Client: The target is an acyl-coenzyme A thioesterase 13-like protein from Rhagoletis zephyria, possibly a single domain of it. Its sequence is MQIHFKAAPEHLNRGGFLHGGFTATIVDIVTTYALMSQPCQPGVSVDLHVTYLKAAKEGDDIFVAANTLRTGKKLAFIECVLQKHDGTIIVKGCQTKFIDL

My starting binder is this nanobody: QVQLQESGGGLVQAGDSLRLSCAASGRTSSLYLAGWFRQAPGKEREFVAGINWKFGLAHYADFVKGRFTISRDNVKNTVYLQMNSLKPEDTAVYYCAASPEDGPYGREENYDYWGQGTQVTVSS

Predicted complex (target, then binder):
């Protein structure tokens, strides 16, 4: 699953860089999209882990690649990576979802 | 209820660019997803690109390979498809679609509203 967005003012913190809370929201949303690319319920979040590696600023093109690592009966495990156009990794994320609803 | 109207189609040469527009009217404040689909003669309709309104998160079919860009204008309630490096195989009727609910971008059944389509023809 691959998602793209351009960093815009509504995505930024006061310093003009991509807001950490928004980034965590993107990790949550896109890992859920990756899970739902299979015939699977979206579930509910059990945990969300986000590692902030580098900053991104207004106008940067951000590419989010998410992959479902495993889907069990009760739990699904998804990872993602956020990169700039030049391939610079800015964020690594993962999410565990409870899918037995 | 929501109505969608596509525009910007036409006849172009291979390598050219076109910009499609999709104007939404009616109860547009409830829209969550917008997308573009296409149907060539004798083929099934296929996903091209989709975007969520709130965050501008875009997803593309694999065949796009960076040639197309989807965008939205929340003030004008309009979705755009910028198509660059057009090929004869891009010839199709292009449909705008929209949904009031989040879901998988590439599944036709997730979209409640559809435009009538605009023809794009790319000659070699």
């Amino acid at each position: 699953m691959q998602i793209h967005f351009k960093a815009a003012p509504e995505h930024l913190n006061r310093g003009g860089f991509l807001h950490g809370g928004f980034t965590a929201t993107i990790v949550d949303i896109v890992t859920t999209y990756a899970l739902m690319s299979q015939p699977c319920q979206p579930g509910v979040s059990v945990d969300l882990h986000v590692t902030y590696l580098k900053a991104a600023k207004e106008g940067d093109d951000i590419f989010v690649a998410a992959n479902t690592l495993r889907t069990g009966k009760k739990l699904a495990f998804i990872e993602c990576v956020l990169q700039k156009h030049d391939g610079t990794i800015i964020v690594k994320g993962c999410q565990t979802k409870f899918i037995d609803l | 209820q929501v109505q969608l109207q596509e525009s910007g189609g036409g006849l172009v040469q291979a390598g050219d660019s076109l910009r499609l527009s999709c104007a939404a009217s009616g109860r547009t404040s409830s829209l969550y997803l917008a997308g573009w689909f296409r149907q060539a003669p004798g083929k099934e309709r296929e996903f091209v690109a989709g975007i969520n309104w709130k965050f501008g998160l875009a997803h593309y079919a694999d065949f796009v390979k960076g040639r197309f860009t989807i965008s939205r204008d929340n003030v004008k309630n309009t979705v755009y498809l910028q198509m660059n490096s057009l090929k004869p195989e891009d010839t199709a009727v292009y449909y705008c679609a929209a949904s009031p609910e989040d879901g998988p971008y590439g599944r036709e059944e997730n979209y409640d509203y559809w435009g009538q389509g605009t023809q794009v023809t790319v000659s070699s």

What is the site like?

Consultant: It combines the target's N-terminal strand, M1 to F5, with a largely hydrophobic helical surface including F22, I26, I29, Y33 and M36. The nanobody meets it through CDR2 and CDR3. Numbering is sequential along each chain, not an antibody scheme. All structures and outcomes here are model predictions, so experiments could show different effects on binding.

Client: With the starting design as the baseline, what happens if the nanobody gets G56P and D102N?

Consultant: That mutant comes out far behind in the prediction, with no reliable pose. G56, in CDR2, only grazes target H4 and F5, while D102, in CDR3, lies against target Y33 and hydrogen-bonds to it. Proline restricts the backbone and asparagine removes a charge; either could be responsible.

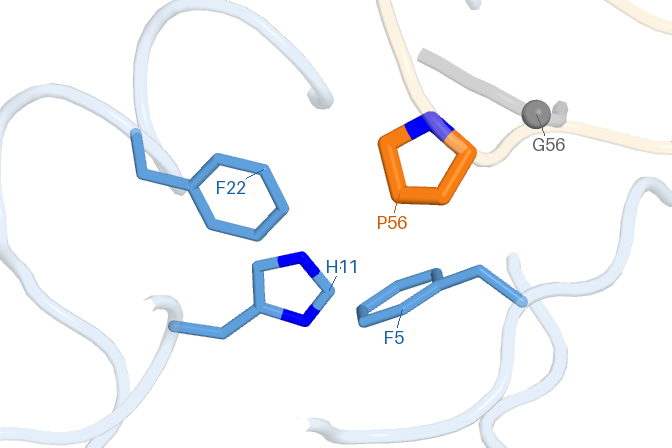
G56P near target F5, H11 and F22, with old side chains gray, new ones orange and target residues blue. Only one of the repeated predictions is pictured each time, with dashes for its possible hydrogen bonds; the description keeps to bonds found in a majority of the models.

Client: What about K54R with P104K?

Consultant: It underperforms in silico, and the nanobody docks differently. K54, in CDR2, has no stable contact, whereas R54 forms a salt bridge with target E79. In CDR3, P104 rests on target M36, whereas K104 pairs with target D86. The new charge pairs apparently don't make up for leaving the original arrangement.

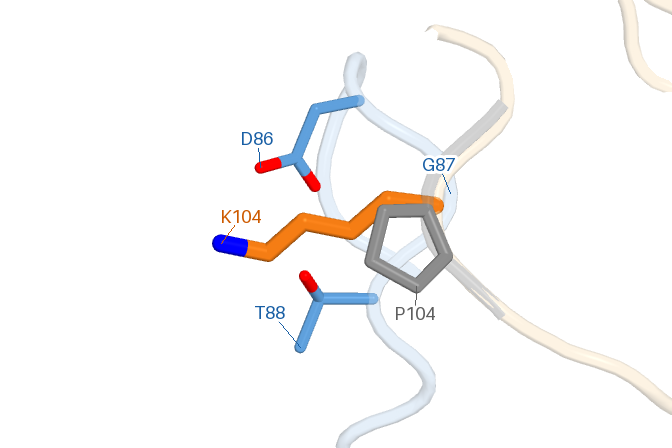
P104K with target D86, G87 and T88, the old binder laid onto the new pose.

Client: And Y105F alone?

Consultant: This one comes out ahead in the prediction and becomes the baseline. Either ring at this CDR3 position sits against target I3 and Y33, and nanobody R107 now gains a hydrogen bond to the target's Q38 backbone. The tyrosine hydroxyl makes no hydrogen bond to the target, so removing it plausibly suits these greasy neighbours.

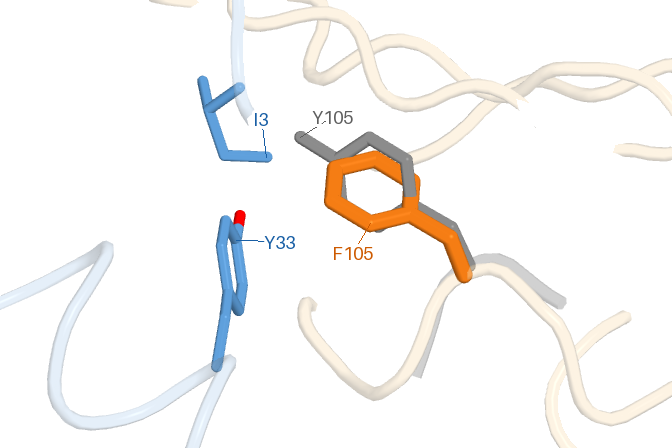
Y105F beside target I3 and Y33.

Client: How do G56S, A58S and P104E fare together?

Consultant: They underperform the baseline in silico. S56 grazes the target much as glycine does. S58, in CDR2, keeps alanine's backbone-to-backbone hydrogen bond with target H4 and adds further bonds to that residue. E104 extends beyond target M36 to M1 and S37, and nanobody F55 gains target T25 and I26. The added contacts don't explain the loss, though a charge between methionines may be costly.

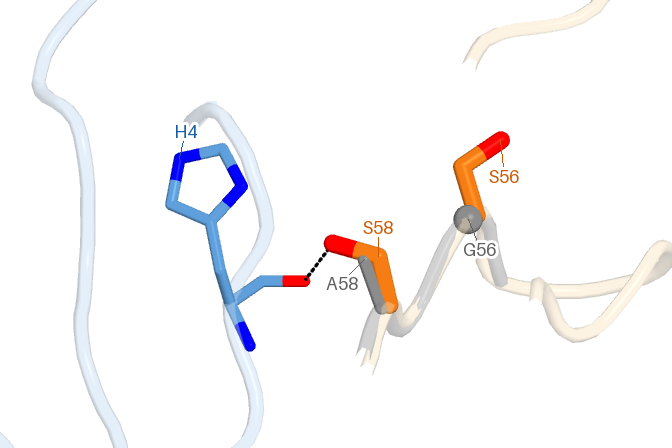
A58S and G56S around target H4.

Client: Suppose I combine D102S and F105I.

Consultant: The mutant falls far behind in the prediction, and no dependable complex emerges. In the baseline, both CDR3 residues touch target Y33. Serine is shorter than aspartate and uncharged, and isoleucine lacks a flat ring, so both may support that tyrosine less well.

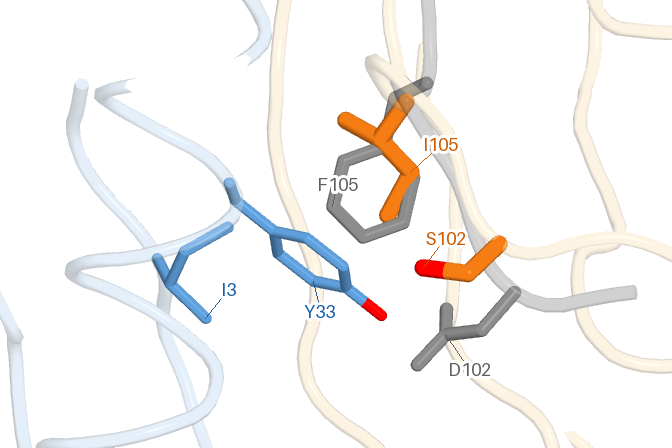
F105I and D102S near target I3 and Y33.

Client: What does A58T with D102I do?

Consultant: It underperforms by a wide margin in silico. T58 adds hydrogen bonds to target H4, and nanobody F55 again gains target T25 and I26. But I102 touches target Y33 without aspartate's hydrogen bond, nanobody H59 loses target M1, and R107 loses its bond to target Q38. The missing Y33 bond is a plausible cause, though it isn't tested alone.

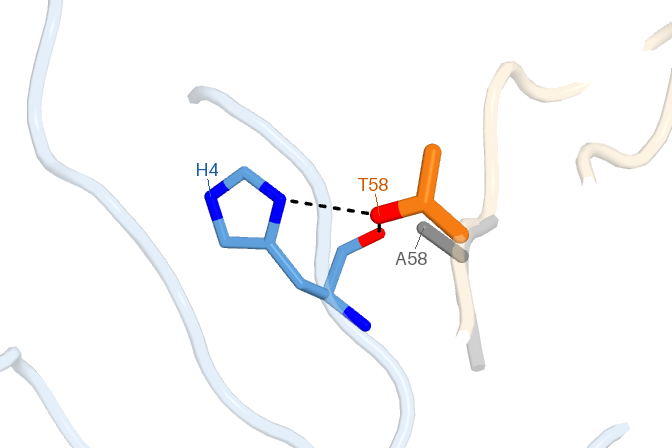
A58T next to target H4.

Client: How about L57H, A58S and H59Y, all in CDR2?

Consultant: That set comes out well behind in the prediction, without a trustworthy pose. In the baseline, L57 nestles among target I3, F5 and I26, while H59 touches target M1 and I3 and hydrogen-bonds to the Q2 backbone. A polar histidine may suit leucine's hydrophobic niche poorly, and tyrosine may crowd the strand. S58 is compatible with a pose in the earlier mutant, making it a less likely culprit.

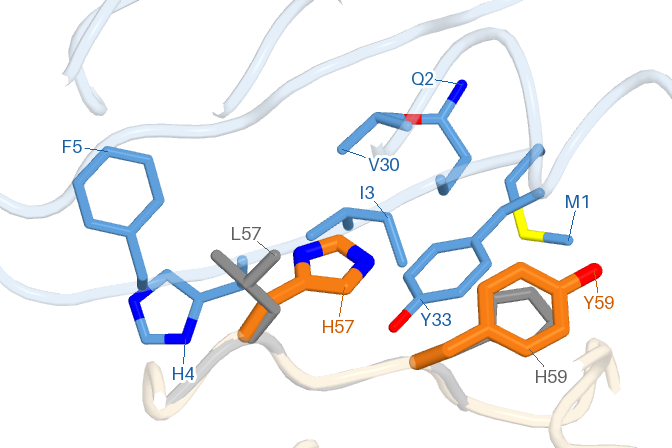
L57H and H59Y, laid onto the earlier design's pose, with target M1 to F5, V30 and Y33.

Client: And G56F, F105W and R107K?

Consultant: In silico, the mutant underperforms. F56 still only skims the target, now including E10, and W105 keeps phenylalanine's contacts with target I3 and Y33. The clearest difference is in CDR3, where R107 hydrogen-bonds to the target backbone at M36, S37 and Q38, but K107 holds nothing consistently. Lysine keeps the charge, so arginine's broad hydrogen-bonding group may be what is missed.

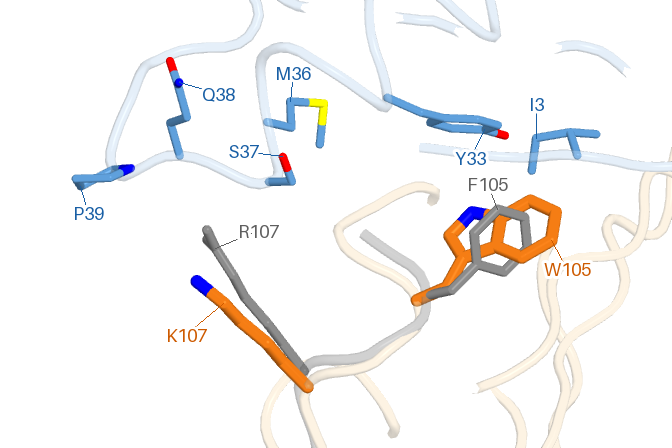
F105W and R107K with target I3, Y33 and M36 to P39.

Client: What if D102I is paired with F105L?

Consultant: The prediction puts it far behind, with no convincing placement. Isoleucine cannot form D102's hydrogen bond to target Y33, and leucine removes the ring lying against target I3 and Y33. Hydrophobicity alone seems insufficient here.

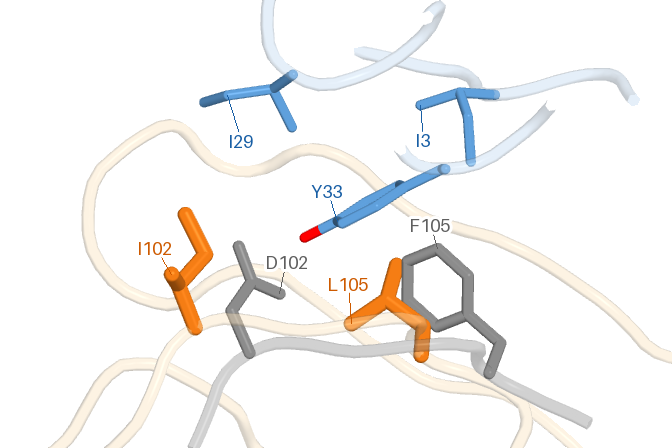
F105L and D102I near target I3, I29 and Y33.

Client: Take P104I, F105E and R107Q.

Consultant: These underperform heavily in silico, leaving the pose unresolved. They replace the CDR3 residues that meet target M36, the I3 and Y33 patch, and the backbone from M36 to Q38. Putting a carboxylate on that hydrophobic patch looks costly, but the effects can't be separated.

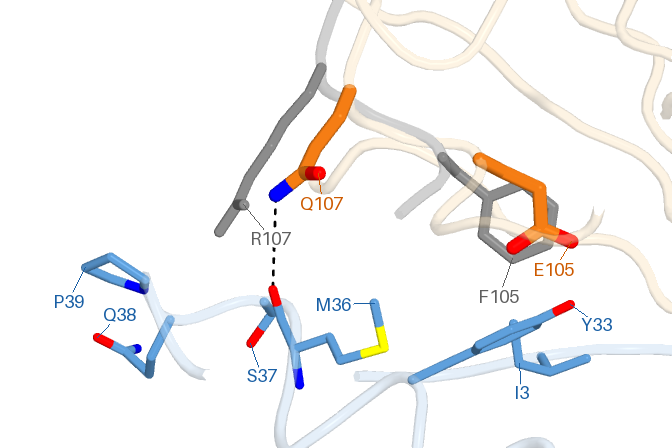
R107Q and F105E with target I3, Y33 and M36 to P39.

Client: What comes of L33I with P104W?

Consultant: The pair outperforms the baseline in silico and replaces it. Nanobody residue 33, in CDR1, just brushes target Y33 either way. Where proline touches only target M36, W104 spreads across M1, Y33, M36 and S37. Nanobody L57 also gains target I29, while H59 loses target M1. The broad indole covering hydrophobic surface is the likelier source of the gain.

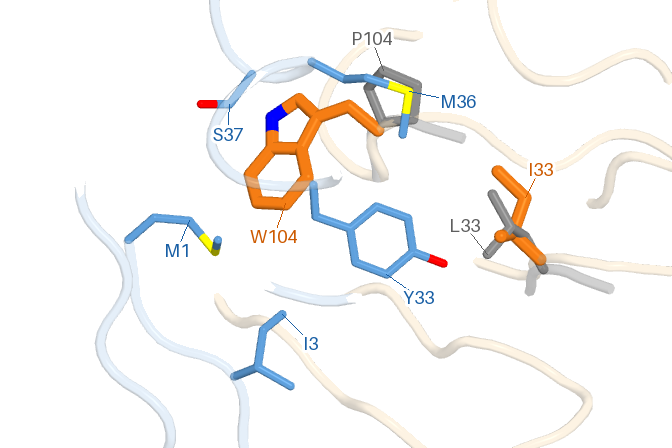
P104W and L33I with target M1, I3, Y33, M36 and S37.

Client: How do Y32Q, S99A and R107Y compare with that?

Consultant: They come out ahead in the prediction, and all carry into the new baseline. Nanobody positions 32, in CDR1, and 99, in CDR3, make no lasting target contact before or after. Y107 gives up arginine's bond to target Q38, keeps those to the M36 and S37 backbone, and lies against S37 and P39. Combining hydrogen bonding with ring packing may help, although the other mutations could act indirectly.

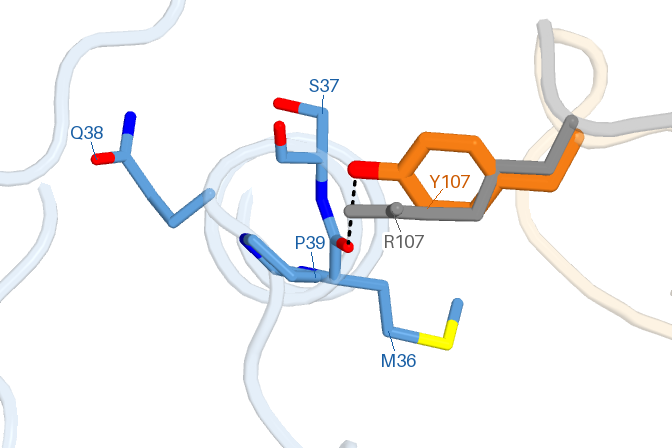
R107Y beside target M36, S37, Q38 and P39.

Client: And N52P with Y107V?

Consultant: That mutant ends up far behind in the prediction, with no credible docking. In the baseline, N52 in CDR2 hydrogen-bonds to target Y33, which proline's side chain cannot do. Valine likewise lacks Y107's hydroxyl and its reach toward target M36 to P39. Either loss could matter.

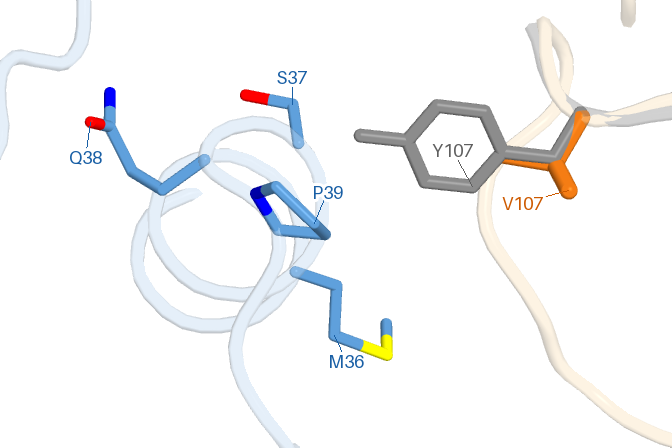
Y107V, laid onto the earlier design's pose, with target M36 to P39.

Client: What about W104E by itself?

Consultant: It underperforms sharply in silico. Glutamate still reaches target M1, M36 and S37 but loses Y33, and nanobody Y107 loses target P39. Nanobody H59 and F105 regain target M1 and I3, respectively, without compensating. This isolates position 104, and suggests that this patch prefers a large aromatic surface to a negative charge.

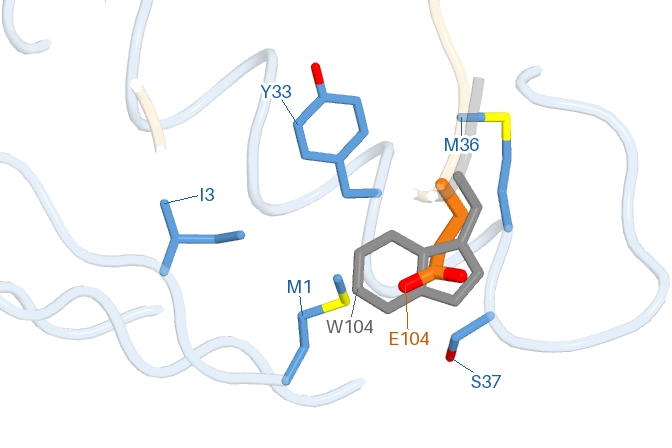
W104E with target M1, I3, Y33, M36 and S37.

Client: Consider L57W and H59T.

Consultant: They come out a long way behind in the prediction, and the pose becomes uncertain. L57 fits among target I3, F5, I26 and I29, where tryptophan may be too bulky. Threonine may be too short to reproduce H59's bond to the target Q2 backbone and its contact with I3.

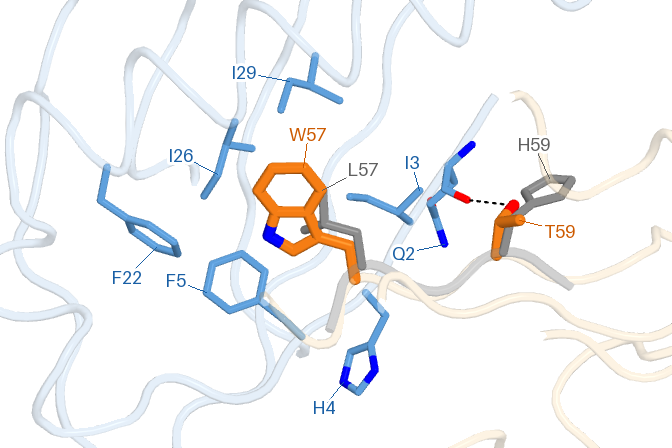
L57W and H59T with target Q2 to F5, F22, I26 and I29.

Client: What happens with N52V, L57F and W104Q?

Consultant: The mutant greatly underperforms in silico and finds no reliable pose. Valine removes N52's hydrogen bond to target Y33, phenylalanine brings a rigid ring into leucine's niche, and glutamine removes the indole spanning target M1, Y33, M36 and S37. Any of these could contribute.

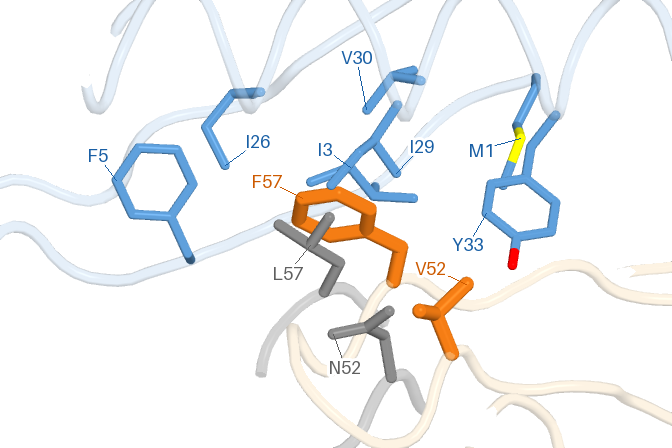
L57F and N52V with target M1, I3, F5, I26, I29, V30 and Y33.

Client: So which design is best overall?

Consultant: The baseline carrying Y32Q, L33I, S99A, P104W, Y105F and R107Y. It comes out far ahead of the start in the prediction, with a confidently modelled interface. Its sequence is QVQLQESGGGLVQAGDSLRLSCAASGRTSSLQIAGWFRQAPGKEREFVAGINWKFGLAHYADFVKGRFTISRDNVKNTVYLQMNSLKPEDTAVYYCAAAPEDGWFGYEENYDYWGQGTQVTVSS

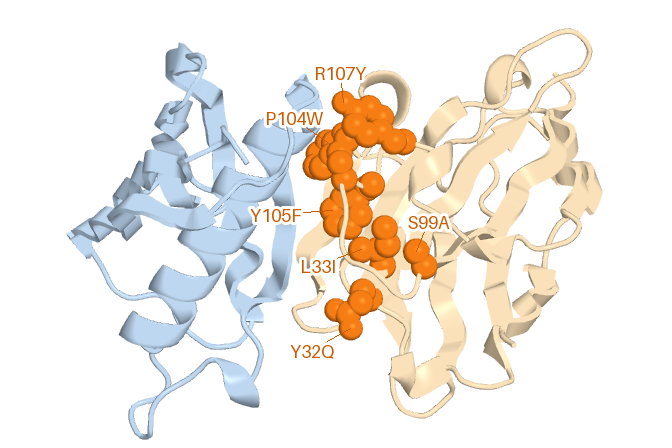
The whole final complex, target pale blue and binder pale orange, with side chains that differ from the start as orange spheres.

Client: What does this target want from a binder?

Consultant: The predictions favor aromatic side chains in CDR3: W104 across target M1, Y33, M36 and S37, F105 against Y33, and Y107 touching P39 while hydrogen-bonding to the M36 and S37 backbone. They also favor keeping nanobody N52 and D102 as hydrogen-bond partners for target Y33.

In CDR2, the favored design has hydrophobic F55 against target F22, T25, I26 and I29, and medium-sized L57 among I3, F5, I26 and I29. Nanobody A58 and H59 hydrogen-bond to the target strand's backbone at H4 and Q2.

The predictions disfavor glutamate at nanobody position 104 most clearly. Mutants with a charge or no ring at 105, a ring at 57, or replacements at 52, 59 or 102 also fall behind, though always alongside other mutations. Extra hydrogen bonds to target H4, or salt bridges in another pose, bring no predicted advantage in the mutants that form them.